# A minibinder on the loops of a DUF2141 protein

The surface we are looking at is made mostly of loops, with exposed hydrophobic side chains beside polar and positively charged ones. It belongs to a DUF2141 domain-containing protein from Verrucomicrobiota, and a helical minibinder of 69 residues covers it. Every structure here is computed, and every change in binding is a prediction rather than a measurement.

Our target sequence: MKRFALLFALFPLISQAADLTITVTGIRNDNGKIAALAFTQDQGFPDRVNQAFAQAQVNAQKGTVTLTIKNVPAGKVALTVLHDEDGDGKLRKNLLGIPQEGVGMTGKPLGNRAPKFQEAVIEIKDDEKKTIALKYW

Our starting binder: SLEDYSKRELLEELARLVREMMENGEDPAVDRRAAAIVAVLSRNHGVDFSDAWSYEGILEVIEEALAAL

In silico complex, binder last:
């Protein structure tokens, strides 16, 4: 009587995560904070800090800052940066809905219409460095 | 009242105000008048500006709406 031992190869489920070092350029003044945001879905995109999957913030300095978003899931991610000059965790807009603070994103360049999540999506494989320029309107 | 103006008249006045802000910067009185026209265009004429994120974006919506008249 032969016994076949079925060897189940259990591959551990490894959650892949990346640390993203973001260099933010084009900062026009020292007011408030620079926020870098990682979104894995459109909820809160592009500017709601408290709805991003992961985020980092530093005090704003005119010109350039560098910050690191830790533990971003590998795969499809949209990255945004914003100059949150009043520190309220969102982008200030005028009565016409036009942003009054700097914004940047990955993927397609910011245009004349509100960005869509899919336009900012990039593929994250491991730790990466990105440079994102702020646009002011 | 803004309710008495035609769709074309409102679009043309909004374009003028937006170009003025592009040239001279934001002015609260101009901003309020532009926002009032946007509200009437949305409410009475079905022109949607919610997708515009720049003065150029507003002008694009205006141009599309004028071309459709």
């Amino acid at each position: 009587m032969k016994r076949f031992a079925l060897l189940f190869a259990l591959f551990p489920l490894i959650s892949q995560a990346a640390d993203l070092t973001i260099t933010v350029t084009g900062i026009r003044n020292d007011n408030g904070k620079i926020a870098a945001l990682a979104f894995t879905q459109d909820q809160g995109f592009p500017d709601r800090v408290n709805q991003a999957f992961a985020q980092a913030q530093v005090n704003a300095q005119k010109g350039t800052v560098t910050l690191t978003i830790k533990n971003v899931p590998a795969g499809k991610v949209a990255l945004t940066v914003l100059h949150d000059e009043d520190g309220d965790g969102k982008l200030r807009k005028n009565l016409l809905g036009i942003p009054q603070e700097g914004v940047g994103m990955t993927g397609k360049p910011l245009g004349n219409r509100a960005p869509k999540f899919q336009e900012a999506v990039i593929e994250i494989k491991d730790d990466e460095k990105k440079t994102i320029a702020l646009k002011y309107w | 009242s803004l309710e008495d103006y035609s769709k074309r008249e409102l679009l043309e006045e909004l374009a003028r105000l937006v170009r003025e802000m592009m040239e001279n910067g934001e002015d609260p009185a101009v901003d309020r008048r532009a926002a009032a026209i946007v509200a009437v265009l949305s409410r009475n004429h079905g022109v949607d500006f919610s997708d515009a994120w720049s003065y150029e974006g507003i002008l694009e919506v205006i141009e599309e709406a004028l071309a459709a008249l």

Pro46 and all residues numbered above 90 are the target's; the others are the binder's. The binder's second helix lies against Leu95 and Leu96, while the following loop and third helix meet Asn112 and Arg113. Each variant is built on the best design so far and compared with it.

## The loop and its neighboring helices

We begin with p.Asp51Ile and p.Trp53Glu. Asp51 forms a salt bridge with Arg113 and a backbone hydrogen bond with Ala114. Trp53 sits in a pocket that includes Pro46, Leu91, Pro99, Val103, Pro115 and Trp137. The variant ranks far lower, and cannot be placed reliably on the target. A carboxylate probably suits this greasy pocket poorly, though both swaps may contribute.

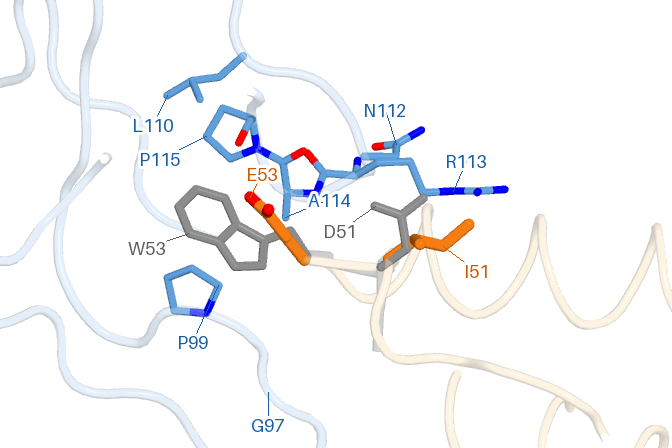
p.Trp53Glu and p.Asp51Ile, overlaid on the earlier pose near Pro99, Arg113 and Ala114, with old side chains gray, new ones orange and target residues blue. In every panel, a dashed line is a polar contact in that particular model; only those that persist from model to model count as bonds in the text.

Next, p.Trp53Met changes the same pocket residue, and p.Gly57His replaces a third-helix glycine that grazes Asn112 and Arg113. The pair is predicted to be deleterious. Histidine leans on both, but methionine no longer reaches Pro46, Leu91 or Lys93, suggesting a less completely filled pocket.

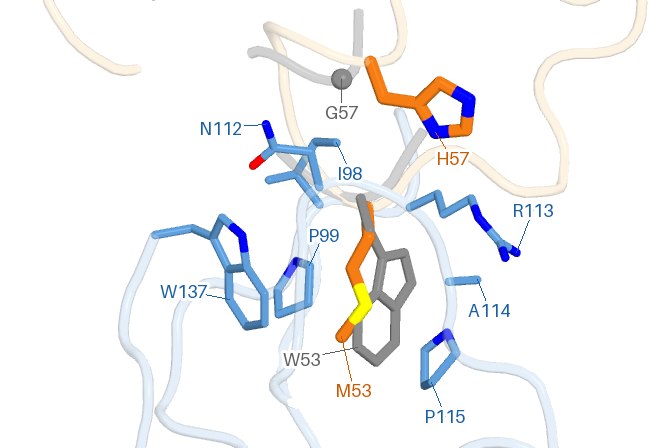
p.Trp53Met and p.Gly57His beside Pro99, Asn112, Arg113 and Trp137.

Now take p.Asp51Met with p.Glu60Gln. Both acids pair with Arg113, and Glu60, on the third helix, also hydrogen-bonds to Asn112. This variant ranks lower. Met51 keeps the backbone bond, but both salt bridges disappear, and losing them together may be the cost.

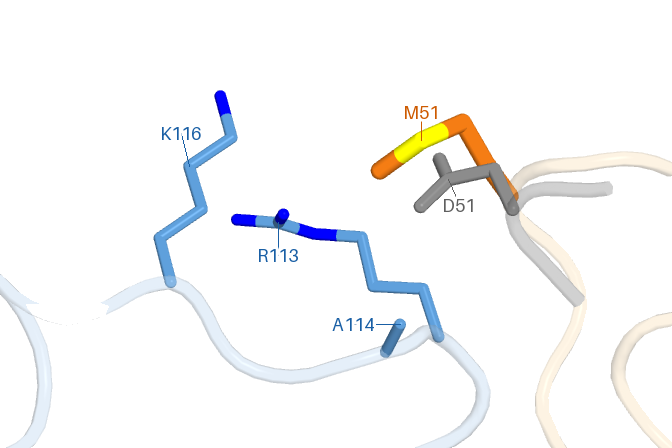
p.Asp51Met near Arg113, Ala114 and Lys116.

With p.Asp31Glu and p.Val61Thr, we change a second-helix residue resting on Leu95 and a third-helix residue just brushing Arg113. The swaps are predicted to stabilize the complex, and both carry forward. The longer Glu31 reaches Asn94 and hydrogen-bonds to Leu95's backbone, while Thr61's hydroxyl bonds to Arg113. Either could explain the gain.

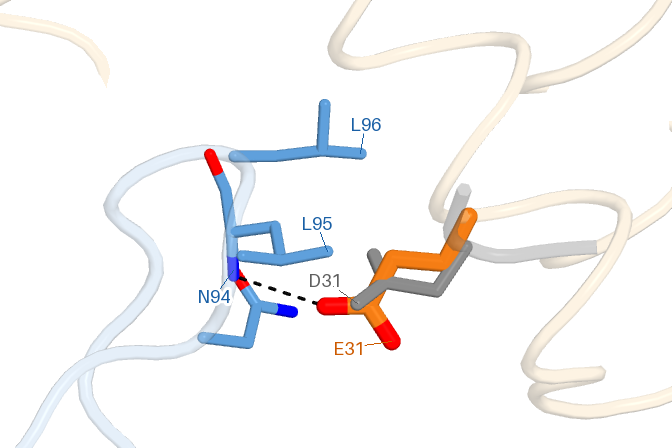
p.Asp31Glu beside Asn94, Leu95 and Leu96.

Then come p.Arg32Gln, at a second-helix position that only skims Leu95, and p.Thr61His, at that new bond to Arg113. The prediction is neutral, so neither is kept. Gln32 remains peripheral, and His61 lies against Arg113, perhaps trading a hydrogen bond for comparable packing.

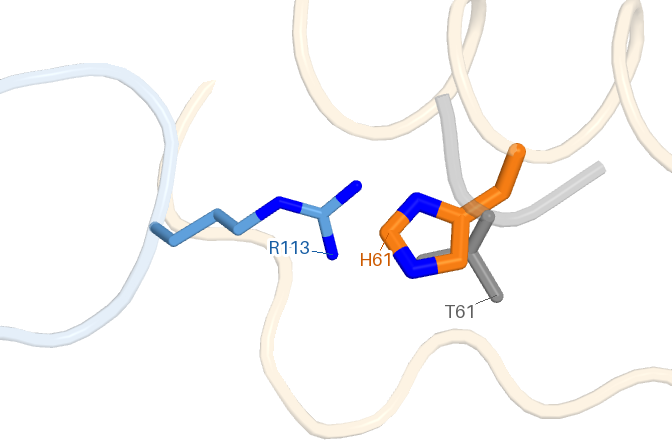
p.Thr61His next to Arg113.

Consider p.Ala52Pro in the loop with p.Gly57Ala. Both old residues lightly touch Asn112 and Arg113, and Ala52 also grazes Gly97. This variant ranks higher and becomes the best design so far. Ala57 nestles against Asn112 and Arg113, and the backbones of Ala57 and Phe49 bond to Arg113, although Asp51's salt bridge goes. Proline still makes little contact. Both swaps restrict backbone freedom, so they may hold this segment in a fitting shape.

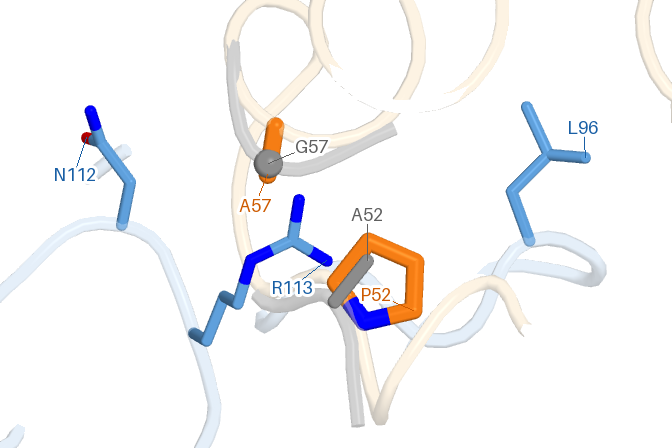
p.Ala52Pro and p.Gly57Ala with Leu96, Asn112 and Arg113.

## Around Leu95 and Leu96

On the second helix, we try p.Arg32Lys, at the fringe of Leu95, and p.Ala34Arg, where alanine sits against Leu96. The pair is predicted to be strongly deleterious. Arg34 still meets Leu96, but Lys32 has no lasting contact, Glu31 loses its backbone bond to Leu95, and Ala35 leaves that leucine. A long, charged side chain at 34 may shift the helix.

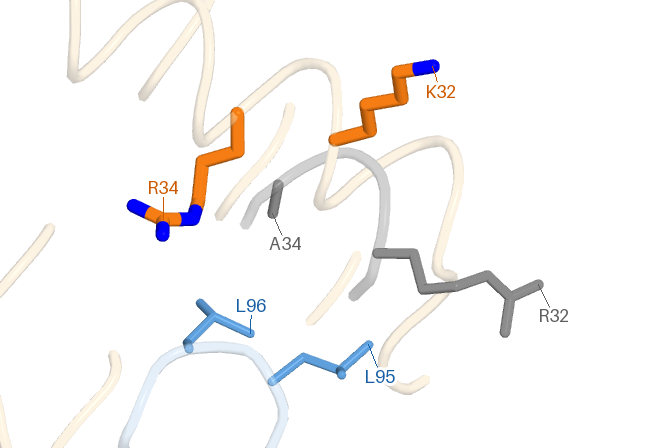
p.Ala34Arg and p.Arg32Lys facing Leu95 and Leu96.

Another variant combines p.Ala34Leu, again facing Leu96, with p.Glu26Ser, at a loop residue that hydrogen-bonds to Asn94. It ranks lower. Leu34 touches Leu96, but Ser26 loses the bond, and Trp53 slips from Leu91 and Lys93. Bulk at 34 is again a suspect, though the serine could matter too.

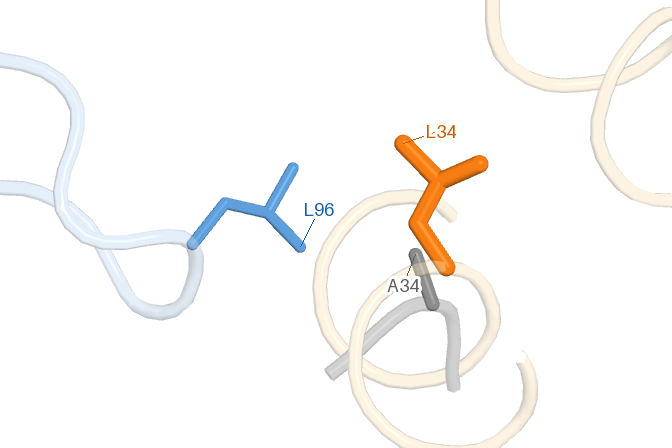
p.Ala34Leu against Leu96.

We next pair p.Glu26Arg, at the same link to Asn94, with p.Ala57Val, where alanine adjoins Asn112 and Arg113. This is predicted to destabilize the complex. Arg26 finds no steady partner. Val57 keeps the packing, but its backbone bond to Arg113 goes, as do some of Ser54's bonds to Asn112. A branched side chain may crowd this spot.

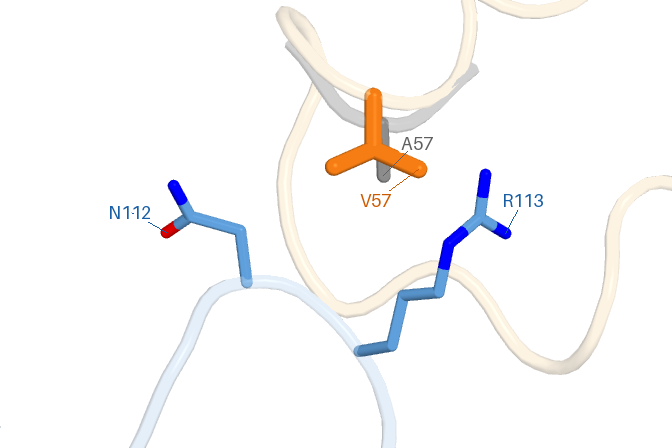
p.Ala57Val beside Asn112 and Arg113.

What about p.Met21Phe and p.Ala35Trp? Met21, on the first helix, grazes Leu96, and Ala35 rests on Leu95. The result ranks lower. Both rings lie against their respective leucines, so the contacts do not explain the drop.

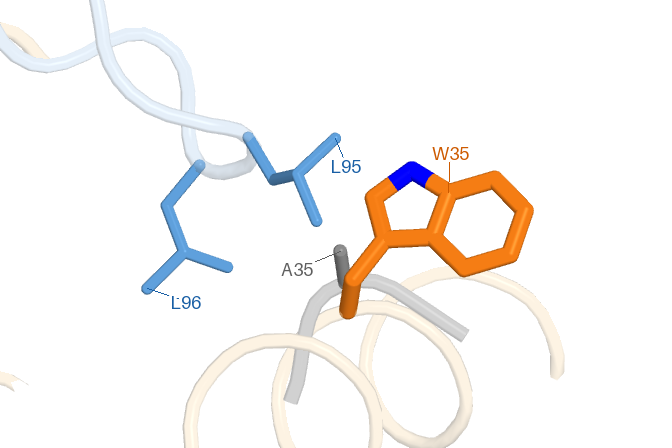
p.Ala35Trp near Leu95 and Leu96.

## The pocket and its rim

Now we make p.Glu20Gln, at a first-helix position with no stable target contact, and p.Ser54Glu, where the loop serine makes hydrogen bonds to Asn112. The pair is predicted to be beneficial, and both swaps stay. Glu54 retains the backbone-to-backbone bond with Asn112, and adds a salt bridge to Lys135 and a hydrogen bond to Trp137. Since Gln20 remains out of contact, the glutamate's reach and charge are the likelier cause.

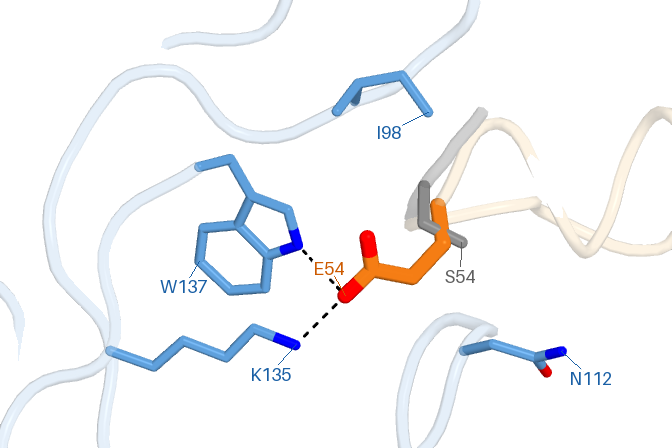
p.Ser54Glu among Ile98, Asn112, Lys135 and Trp137.

The swaps p.Pro52Ala and p.Ala57Gly restore the starting residues, replacing a lightly touching proline and the alanine against Asn112 and Arg113. The variant ranks far lower. Gly57 keeps its backbone bond but loses the packing, and Phe49 and Ser50 lose their backbone bonds to Arg113. This supports the shaping idea without separating the two positions.

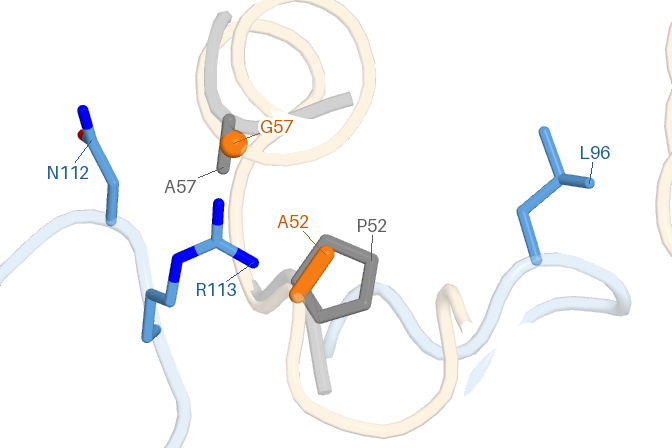
p.Pro52Ala and p.Ala57Gly near Leu96, Asn112 and Arg113.

Here is p.Trp53Met in the pocket again, now with p.Thr61Asp at the hydrogen bond to Arg113. The predicted destabilization is large. Asp61 gains a salt bridge, but Met53 misses Pro46, Leu91, Val103, Leu110 and Pro115. An added charge pair apparently cannot make up for an underfilled pocket.

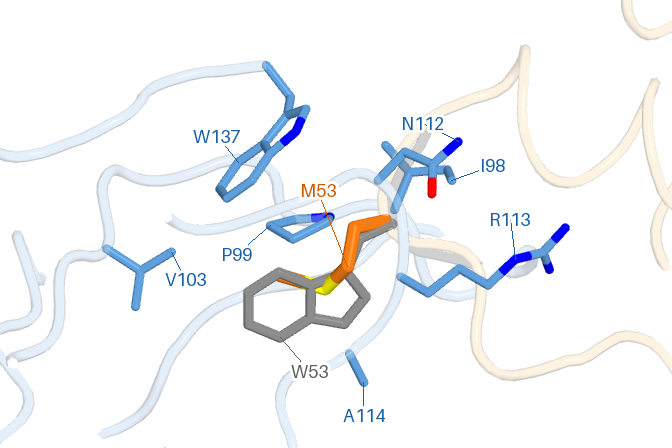
p.Trp53Met with Pro99, Val103, Arg113 and Trp137.

Next are p.Ser50Met and p.Tyr55Lys. Ser50, in the loop, touches Arg113 and bonds to it through its backbone. Tyr55, on the third helix, bonds to Asn94 and covers Leu96 and Ile98. The ranking hardly moves, and neither swap is adopted. Met50 preserves serine's contacts, while Lys55 merely brushes Ile98. Tyrosine's contacts may be dispensable, unless methionine offsets their loss.

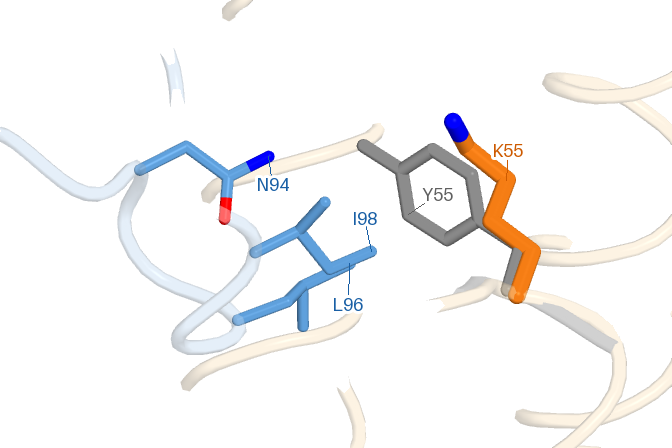
p.Tyr55Lys near Asn94, Leu96 and Ile98.

We turn to p.Arg32Phe, where arginine now rests on Leu95, together with p.Trp53Glu in the pocket. This is predicted to be severely deleterious, and no trustworthy binding arrangement emerges. Both variants carrying Glu53 behave this way, which points to the cost of a charge among hydrophobic residues.

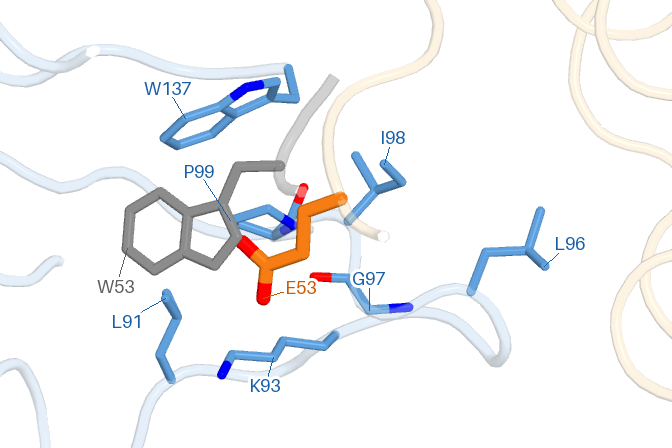
p.Trp53Glu, overlaid on the earlier pose, near Leu91, Lys93, Pro99 and Trp137.

Suppose we combine p.Trp53Met with p.Glu54Trp, changing the pocket residue and its neighbor, which links to Asn112, Lys135 and Trp137. The design ranks much lower. Trp54 takes over part of the pocket, Met53 moves to Leu96, and the polar links from position 54 vanish. The pocket seems to attract tryptophan even at the price of shifting the binder.

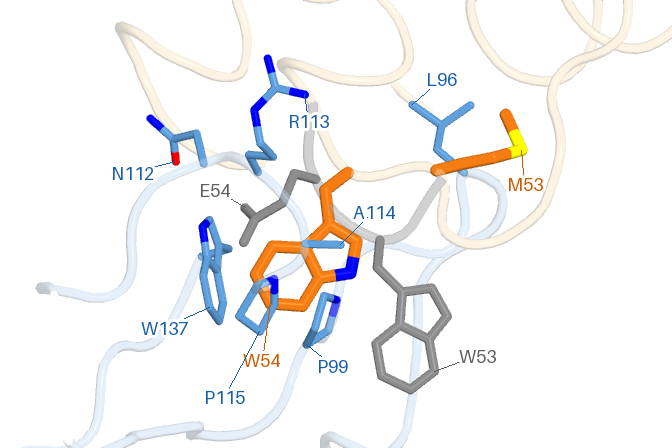
p.Trp53Met and p.Glu54Trp near Leu96, Pro99 and Trp137, with the old binder overlaid on the new pose.

With p.Trp53Tyr and p.Ala57Val, we put another aromatic at the pocket position and replace the alanine beside Asn112 and Arg113. The variant ranks lower. Tyr53 keeps its backbone bonds but misses Pro46, Leu91, Val103 and Leu110. Val57 again lacks the bond to Arg113, and Glu54 loses hydrogen bonds to Asn112 and Trp137. The smaller ring and the branched neighbor may both contribute.

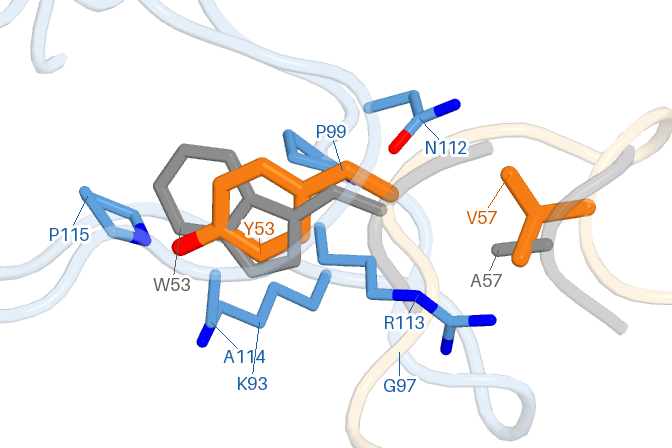
p.Trp53Tyr and p.Ala57Val beside Lys93, Pro99, Asn112 and Arg113.

## The edges near Asn94 and Arg113

In p.Glu26Gln and p.Ser50Tyr, we change the glutamate bonded to Asn94 and the serine touching Arg113. The pair is predicted to be neutral and is not retained. Gln26 bonds to Gln100 instead, and Tyr50 preserves serine's contacts, plausibly because a backbone bond depends little on the side chain.

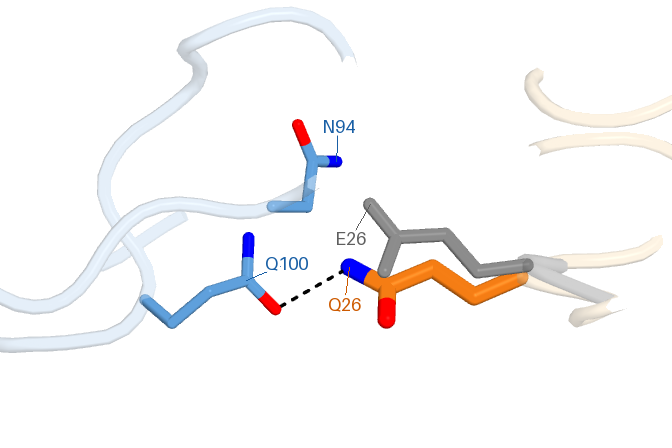
p.Glu26Gln with Asn94 and Gln100.

## The whole interface

The best design overall carries p.Glu20Gln, p.Asp31Glu, p.Ala52Pro, p.Ser54Glu, p.Gly57Ala and p.Val61Thr. It ranks far higher than the start, with a confidently predicted interface.

Its sequence: SLEDYSKRELLEELARLVRQMMENGEDPAVERRAAAIVAVLSRNHGVDFSDPWEYEAILETIEEALAAL

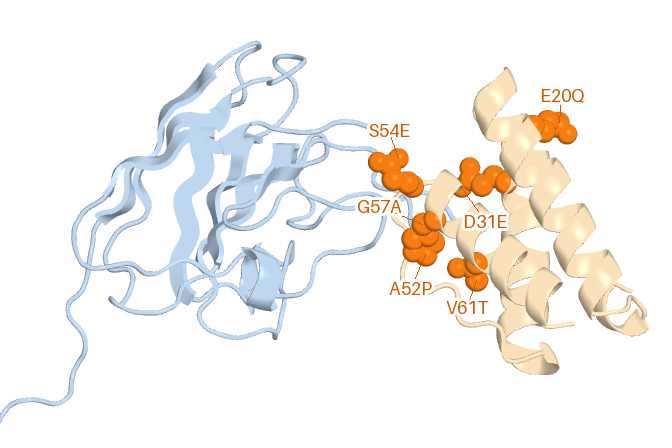
The final complex, with the target pale blue, the binder pale orange and side chains that differ from the start as orange spheres.

So what does this target want? Swaps came in pairs, so single-position lessons remain inferences. Above all, the predictions favor tryptophan at binder position 53, filling the hydrophobic pocket. Around it, they favor Pro52 with Ala57, leaving the backbone placed to bond with Asn112, Arg113 and Ala114, and a glutamate at 54 that reaches Lys135 and Trp137.

Farther out, they favor Glu31 bonding to Leu95's backbone, small alanines at 34 and 35 against the leucines, and a hydrogen-bonding glutamate or glutamine at 26. Threonine suits position 61, with histidine apparently tolerated, and position 50 accepts larger side chains.

The predictions argue against a charged or smaller residue at 53, added bulk at 34, 35 or 57, and removing the acids at 51 and 60 together.